User: The target is a helix-turn-helix transcriptional regulator from Eubacteriales.

Target sequence: MVCSLKQFGKRVRRRRTDLGIKQKELAAKINISNNHLSNIENGKAVPSFFTFLDICSALNVNPSYLIDGSIYSIESEIAEKLNKKSEEDKKKISKIIDAFPDK

Starting binder: SEEERKKLAREIIKALVIKQKKVFEIIENAEGEDAEEIKEIGKIIAFALLYIMYLILKAFGDEGLKDLQNEIDN

What is the site like?

Expert: It is largely hydrophobic. Target helices supply Leu5, Phe8, Phe49, Phe50, Phe52 and Ile67, plus acidic Asp54 and Asp68, beside a loop from Lys44 to Ser48. The binder has three helices. All structures, and all verdicts on binding, are computed rather than measured.

User: If I mutate the binder's Glu11 to Gln and Lys43 to Arg, does binding go down?

Expert: No, predicted binding goes up, making this the working design. Position 11 has no steady contact either way. In helix 2, Arg43 gives up lysine's hydrogen bond to the backbone of target Lys44, keeps target Val46 and adds Leu5. Its longer reach may help, though neither mutation is isolated.

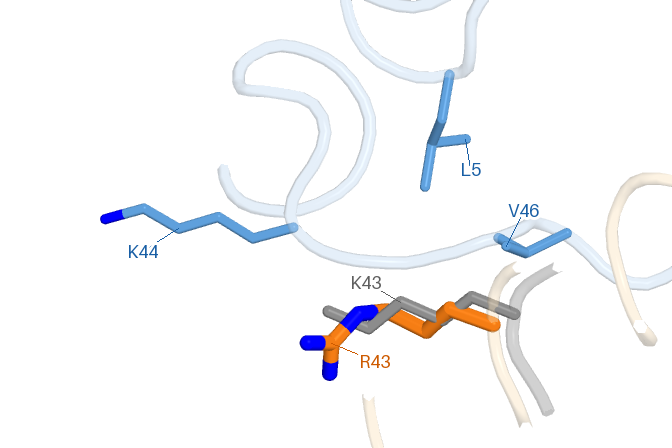
Lys43 to Arg near target Leu5, Lys44 and Val46, with the old side chain gray, the new orange and target residues blue. In every panel, a dashed line is a polar contact in that particular model; some don't hold up in repeat predictions, and the text doesn't count them.

User: True or false: with Phe24 to Trp, Phe47 to Met and Gln69 to Glu, it binds less well than the working design.

Expert: True, far less well in the prediction. Met47 loses the ring's contacts with target Ser4 and Leu5, and Trp24 trades target Ser48 for Ala45. Glu69 still touches target Phe50, but its charge may sit poorly near Asp54.

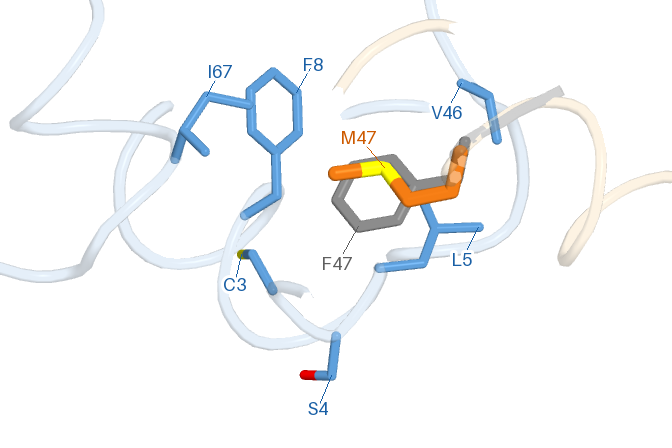
Phe47 to Met near target Cys3, Leu5 and Phe8.

User: Do Leu50 to Tyr, Tyr54 to Ile and Leu68 to Met improve affinity?

Expert: No, predicted affinity drops sharply, with no reliable pose. Leu50 ordinarily nestles against target Pro47, Phe49 and Phe52, where tyrosine may be too bulky. Isoleucine also cannot make Tyr54's hydrogen bond to target Asp68.

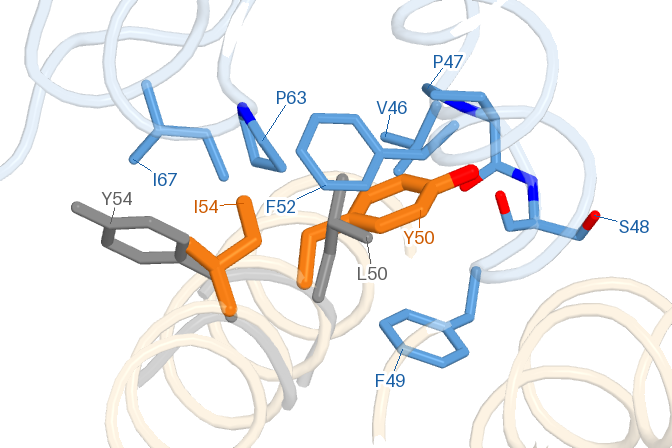
Leu50 to Tyr and Tyr54 to Ile near target Phe49, Phe52 and Pro63.

User: Does the variant with Gln20 to Leu, Ala46 to Met and Leu50 to Ile retain, exceed or fall short of the working design's binding?

Expert: It is predicted to fall far short, its placement uncertain. Gln20, in helix 1, hydrogen-bonds to the backbone of target Pro47 and Phe49, which leucine cannot do. Met46 may crowd target Val46, and Ile50 reshapes a central contact.

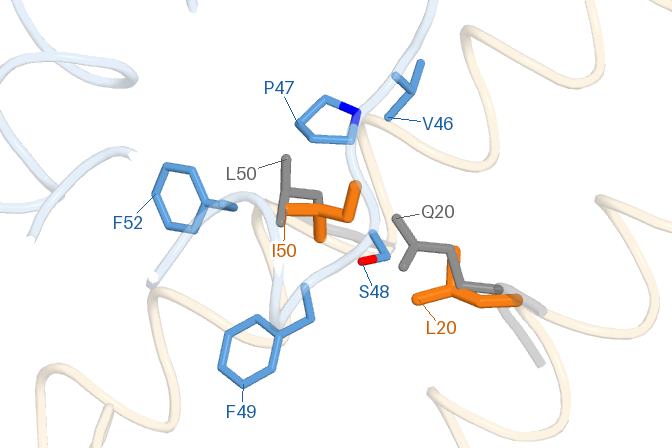
Leu50 to Ile and Gln20 to Leu near target Pro47, Phe49 and Phe52.

User: With Phe47 to Arg and Met53 to Ile, is it a stronger binder?

Expert: No, it is modelled as far weaker, without a trustworthy pose. Arginine probably brings charge into the greasy patch of target Leu5, Phe8 and Val46. Branched Ile53 may also fit target Phe49 less well than methionine.

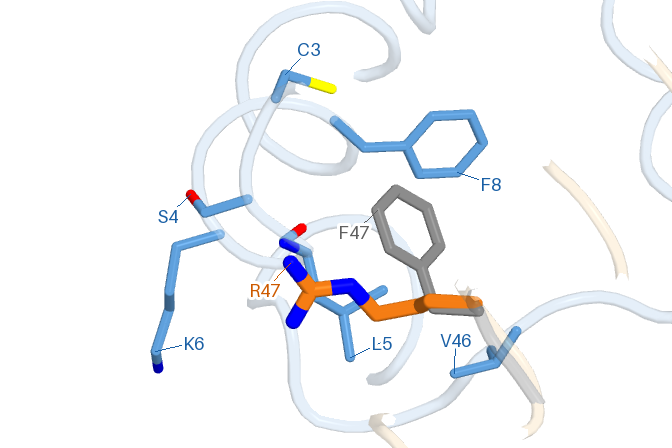
Phe47 to Arg near target Leu5, Phe8 and Val46.

User: Is binding diminished by Tyr51 to Phe, Gln69 to Lys and Ile72 to Phe?

Expert: Yes, computed binding is diminished. Phe51 keeps target Ile67 but trades Val2 for Ile71. Lys69 leaves target Phe50 for a salt bridge with Asp54, while Phe72 stays on Phe50. Binder Leu65 slips off target Phe49, so lost packing may outweigh the bridge.

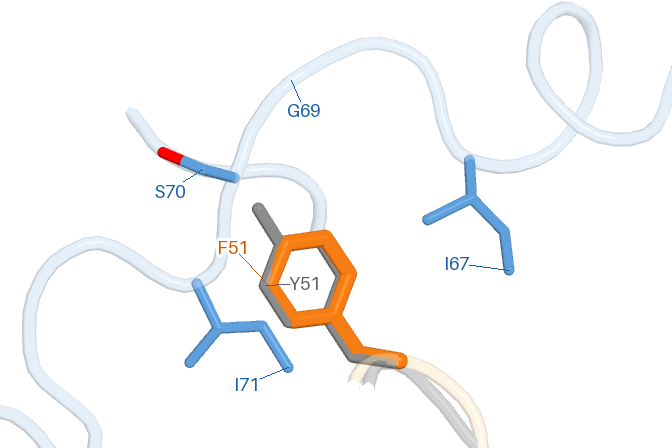
Tyr51 to Phe near target Ile67 and Ile71.

User: If I introduce Gln20 to Phe, Phe24 to Asn and Met53 to Tyr, does binding go down?

Expert: Yes, it is predicted to drop steeply, and no dependable pose emerges. Phe20 cannot form glutamine's backbone hydrogen bonds, small polar Asn24 replaces a ring covering target Val46 and Ser48, and Tyr53 may crowd target Phe49.

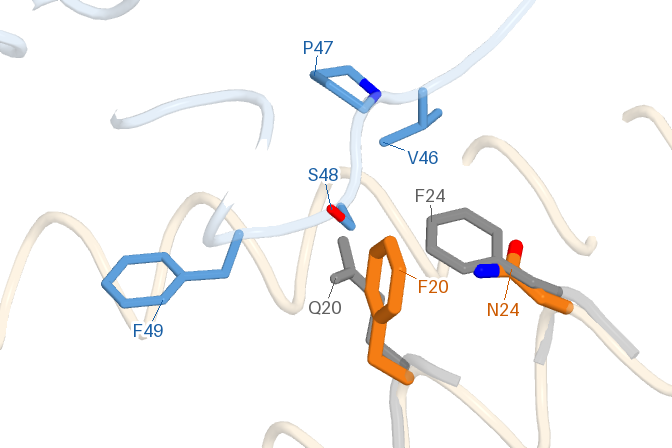
Gln20 to Phe and Phe24 to Asn near target Val46 through Phe49.

User: True or false: Tyr51 to Lys with Gln69 to Arg weakens binding.

Expert: True, by the prediction, and the pose shifts. Arg69, in helix 3, keeps target Phe50, hydrogen-bonds to its backbone and pairs with Asp54. But Lys51 only grazes target Cys3 and Ile67, so losing tyrosine's packing on Val2 and Ile67 is the likelier cost.

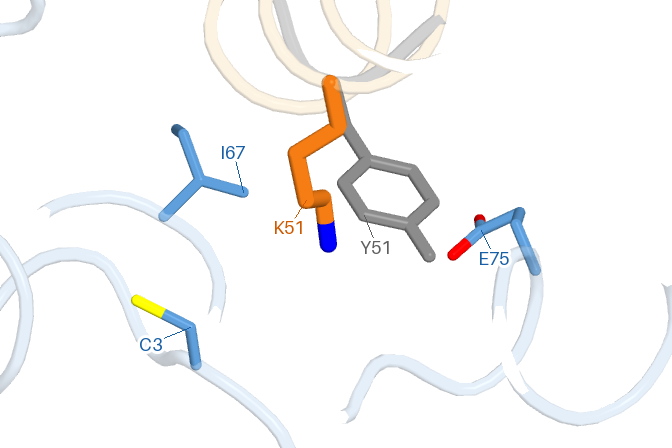
Tyr51 to Lys near target Cys3 and Ile67.

User: Do Lys58 to Arg, Leu68 to Val and Gln69 to Arg improve affinity?

Expert: Yes, predicted affinity improves, and this becomes the working design. Arg58 forms a salt bridge with target Asp68, which lysine only brushed. Arg69 bridges to target Asp54 while lying against Phe50, and Val68 settles onto that ring as binder Ile72 leaves it. Charge pairing with Tyr51 intact plausibly helps, but the credit is shared.

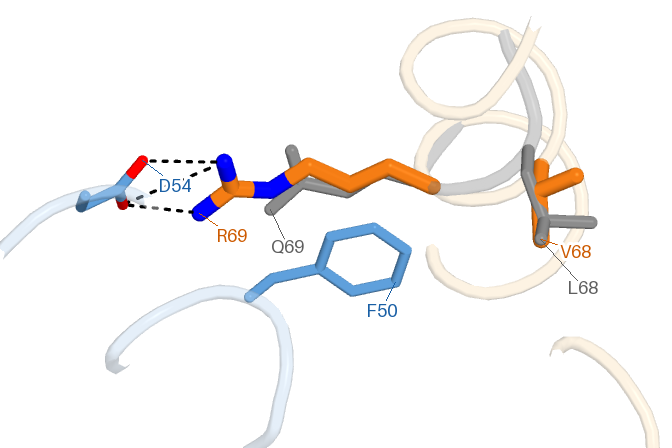
Gln69 to Arg and Leu68 to Val near target Phe50 and Asp54.

User: With Gln20 to Arg and Met53 to Asn, is binding retained, exceeded or reduced?

Expert: Greatly reduced, in the model. Arg20 bonds to the backbone of target Val46 and Pro47 instead of Pro47 and Phe49, and binder Phe24 comes off that loop. Asn53 still meets target Phe49, but a polar amide is probably a poor partner for it.

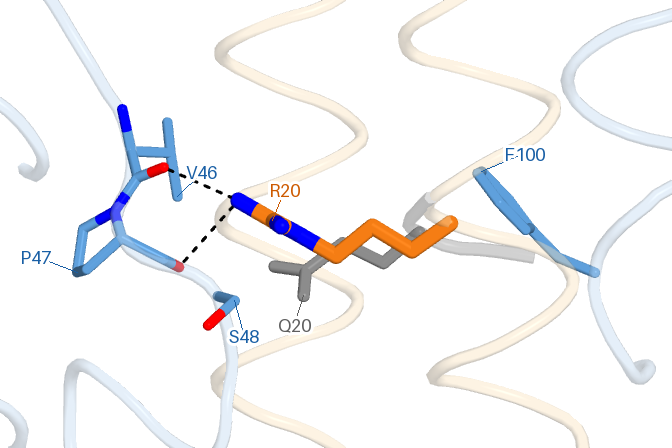
Gln20 to Arg near target Val46, Pro47 and Ser48.

User: Do Glu33 to Arg and Arg69 to Leu make a stronger binder?

Expert: No, a far weaker one is predicted. Loop position 33 has no steady contact before or after. Leu69 moves onto target Phe49 and Leu53 as the pose shifts, and the lost bridge to target Asp54 is the likelier cause.

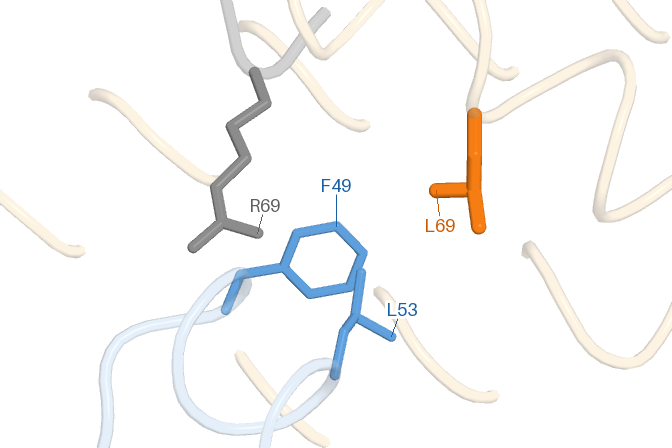
Arg69 to Leu near target Phe49 and Leu53.

User: Is binding diminished by Leu50 to Asp and Arg69 to Val?

Expert: Yes, severely in the prediction, which finds no convincing pose. Asp50 would bury a charge among target Pro47, Phe49, Phe52 and Ile67, and valine cannot pair with target Asp54.

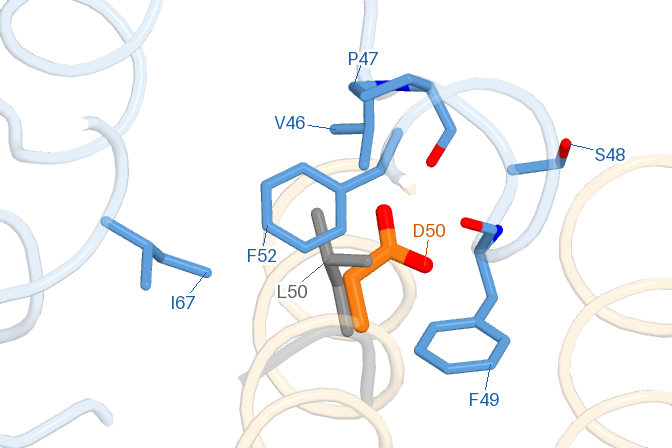
Leu50 to Asp near target Pro47, Phe49, Phe52 and Ile67.

User: If I introduce Arg43 to Asp and Arg69 to Ser, does binding go down?

Expert: Yes, computed binding falls a long way. Asp43 still touches target Val46, but short Ser69 holds neither target Phe50 nor Asp54. The pose shifts, and binder Leu50 loses target Ile67.

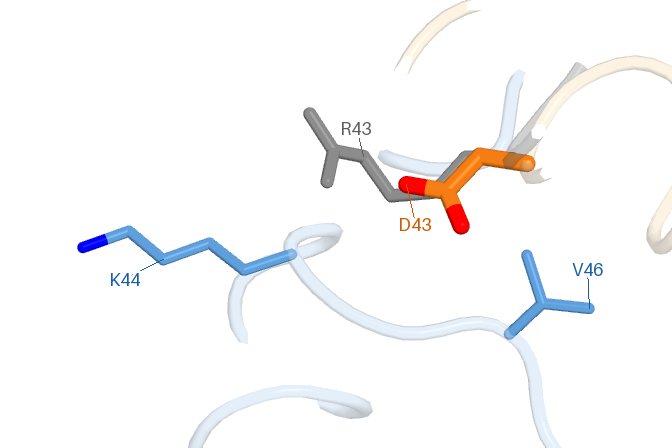
Arg43 to Asp near target Lys44 and Val46.

User: True or false: Ile41 to Ala with Arg69 to Pro weakens binding.

Expert: True, it is expected to bind less well, in a shifted pose. Ala41 gives up only a glancing touch on target Ile93. Pro69 loses both target Phe50 and Asp54, and proline may also strain helix 3.

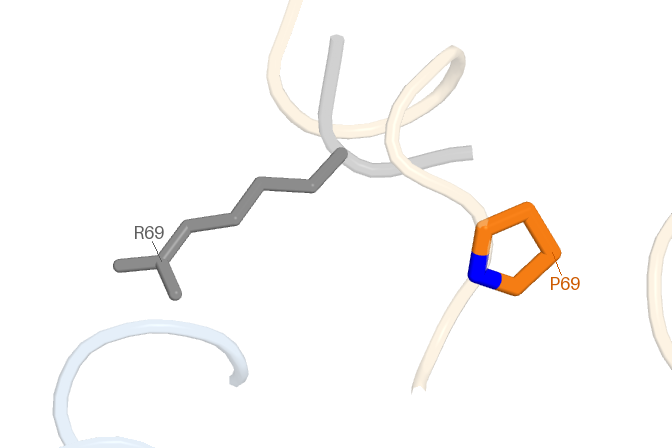
Arg69 to Pro, with no target residue close enough to draw.

User: Do Ile41 to Lys and Asp73 to Glu improve affinity?

Expert: Yes, modelled affinity improves, so both mutations join the working design. Lys41 has no steady contact, and Glu73 merely skims target Phe50, so their own contacts explain little. As the pose shifts, binder Phe24 gains target Pro47 and binder Tyr51 trades target Ile71 for Val2.

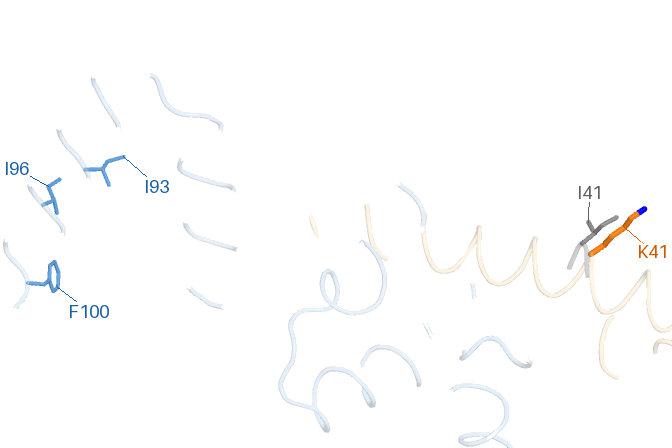
Ile41 to Lys near target Ile93, Ile96 and Phe100.

User: Does the variant with Arg43 to Gln, Ala46 to Leu and Tyr51 to Met retain, exceed or fall short of that binding?

Expert: It falls short in the prediction. Gln43 swaps packing against target Leu5 and Val46 for a hydrogen bond to Val46's backbone, and Met51 loses target Val2. Leu46 stays on target Val46, but its bulk may explain why binder Phe24 leaves target Val46 and Pro47.

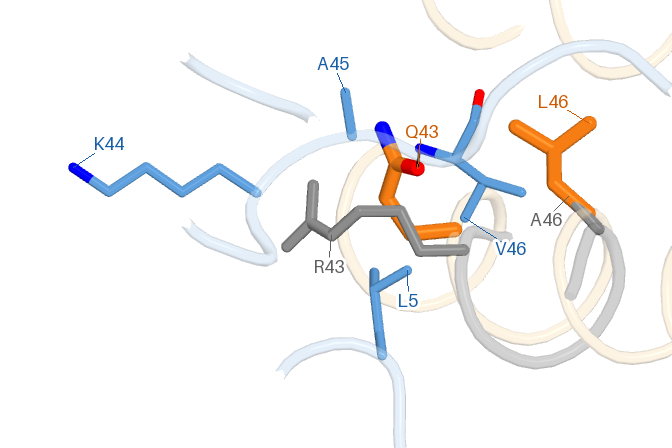
Arg43 to Gln and Ala46 to Leu near target Leu5 and Val46.

User: With Val17 to Phe and Phe47 to Met, is it a stronger binder?

Expert: No, it is computed to be weaker. Met47 again loses target Ser4 and Leu5. Phe17 keeps target Phe49 and Phe50 but may nudge its neighbours, since binder Leu50 and Leu65 lose target Pro47 and Phe49, respectively.

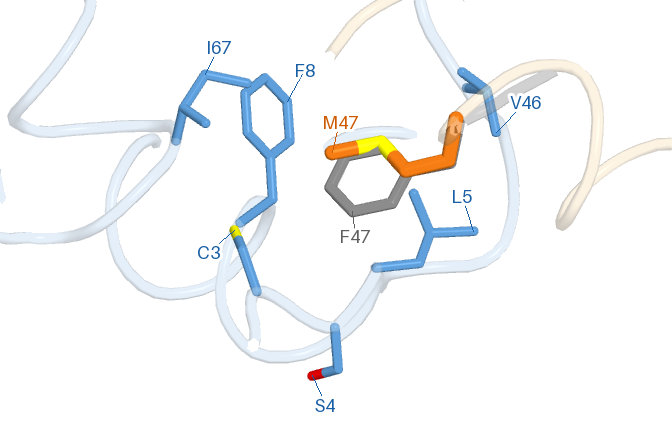
Phe47 to Met near target Ser4, Leu5 and Phe8.

User: Which design is best overall, and what does this target want?

Expert: The working design from step 15, which carries Gln11, Lys41, Arg43, Arg58, Val68, Arg69 and Glu73, is predicted to bind far better than the start.

Final sequence: SEEERKKLARQIIKALVIKQKKVFEIIENAEGEDAEEIKEKGRIIAFALLYIMYLILRAFGDEGLKDVRNEIEN

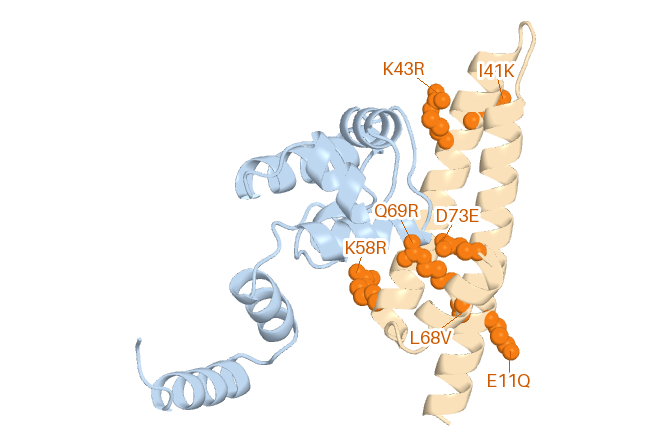
The final complex, with the target pale blue, the binder pale orange and side chains that differ from the start as orange spheres.

Mutations came in groups, so individual preferences are inferences. The predictions favor a closely fitted hydrophobic centre: binder Phe47 on target Leu5 and Phe8, binder Leu50 among target Pro47, Phe49 and Phe52, and binder Ile13, Val17, Met53 and Leu65 around target Phe49. Along the target's loop, they favor the binder's Gln20 for backbone hydrogen bonds, aromatic Phe24, long Arg43 and small Ala46. Around target Ile67, they favor tyrosines at binder positions 51 and 54. At the rim, they favor binder Arg58 and Arg69 facing target Asp68 and Asp54.

They disfavor charge at binder positions 47 and 50, extra bulk at 17, 46 and 50, replacing Gln20 or the aromatic rings, and giving up the positive charge at 69.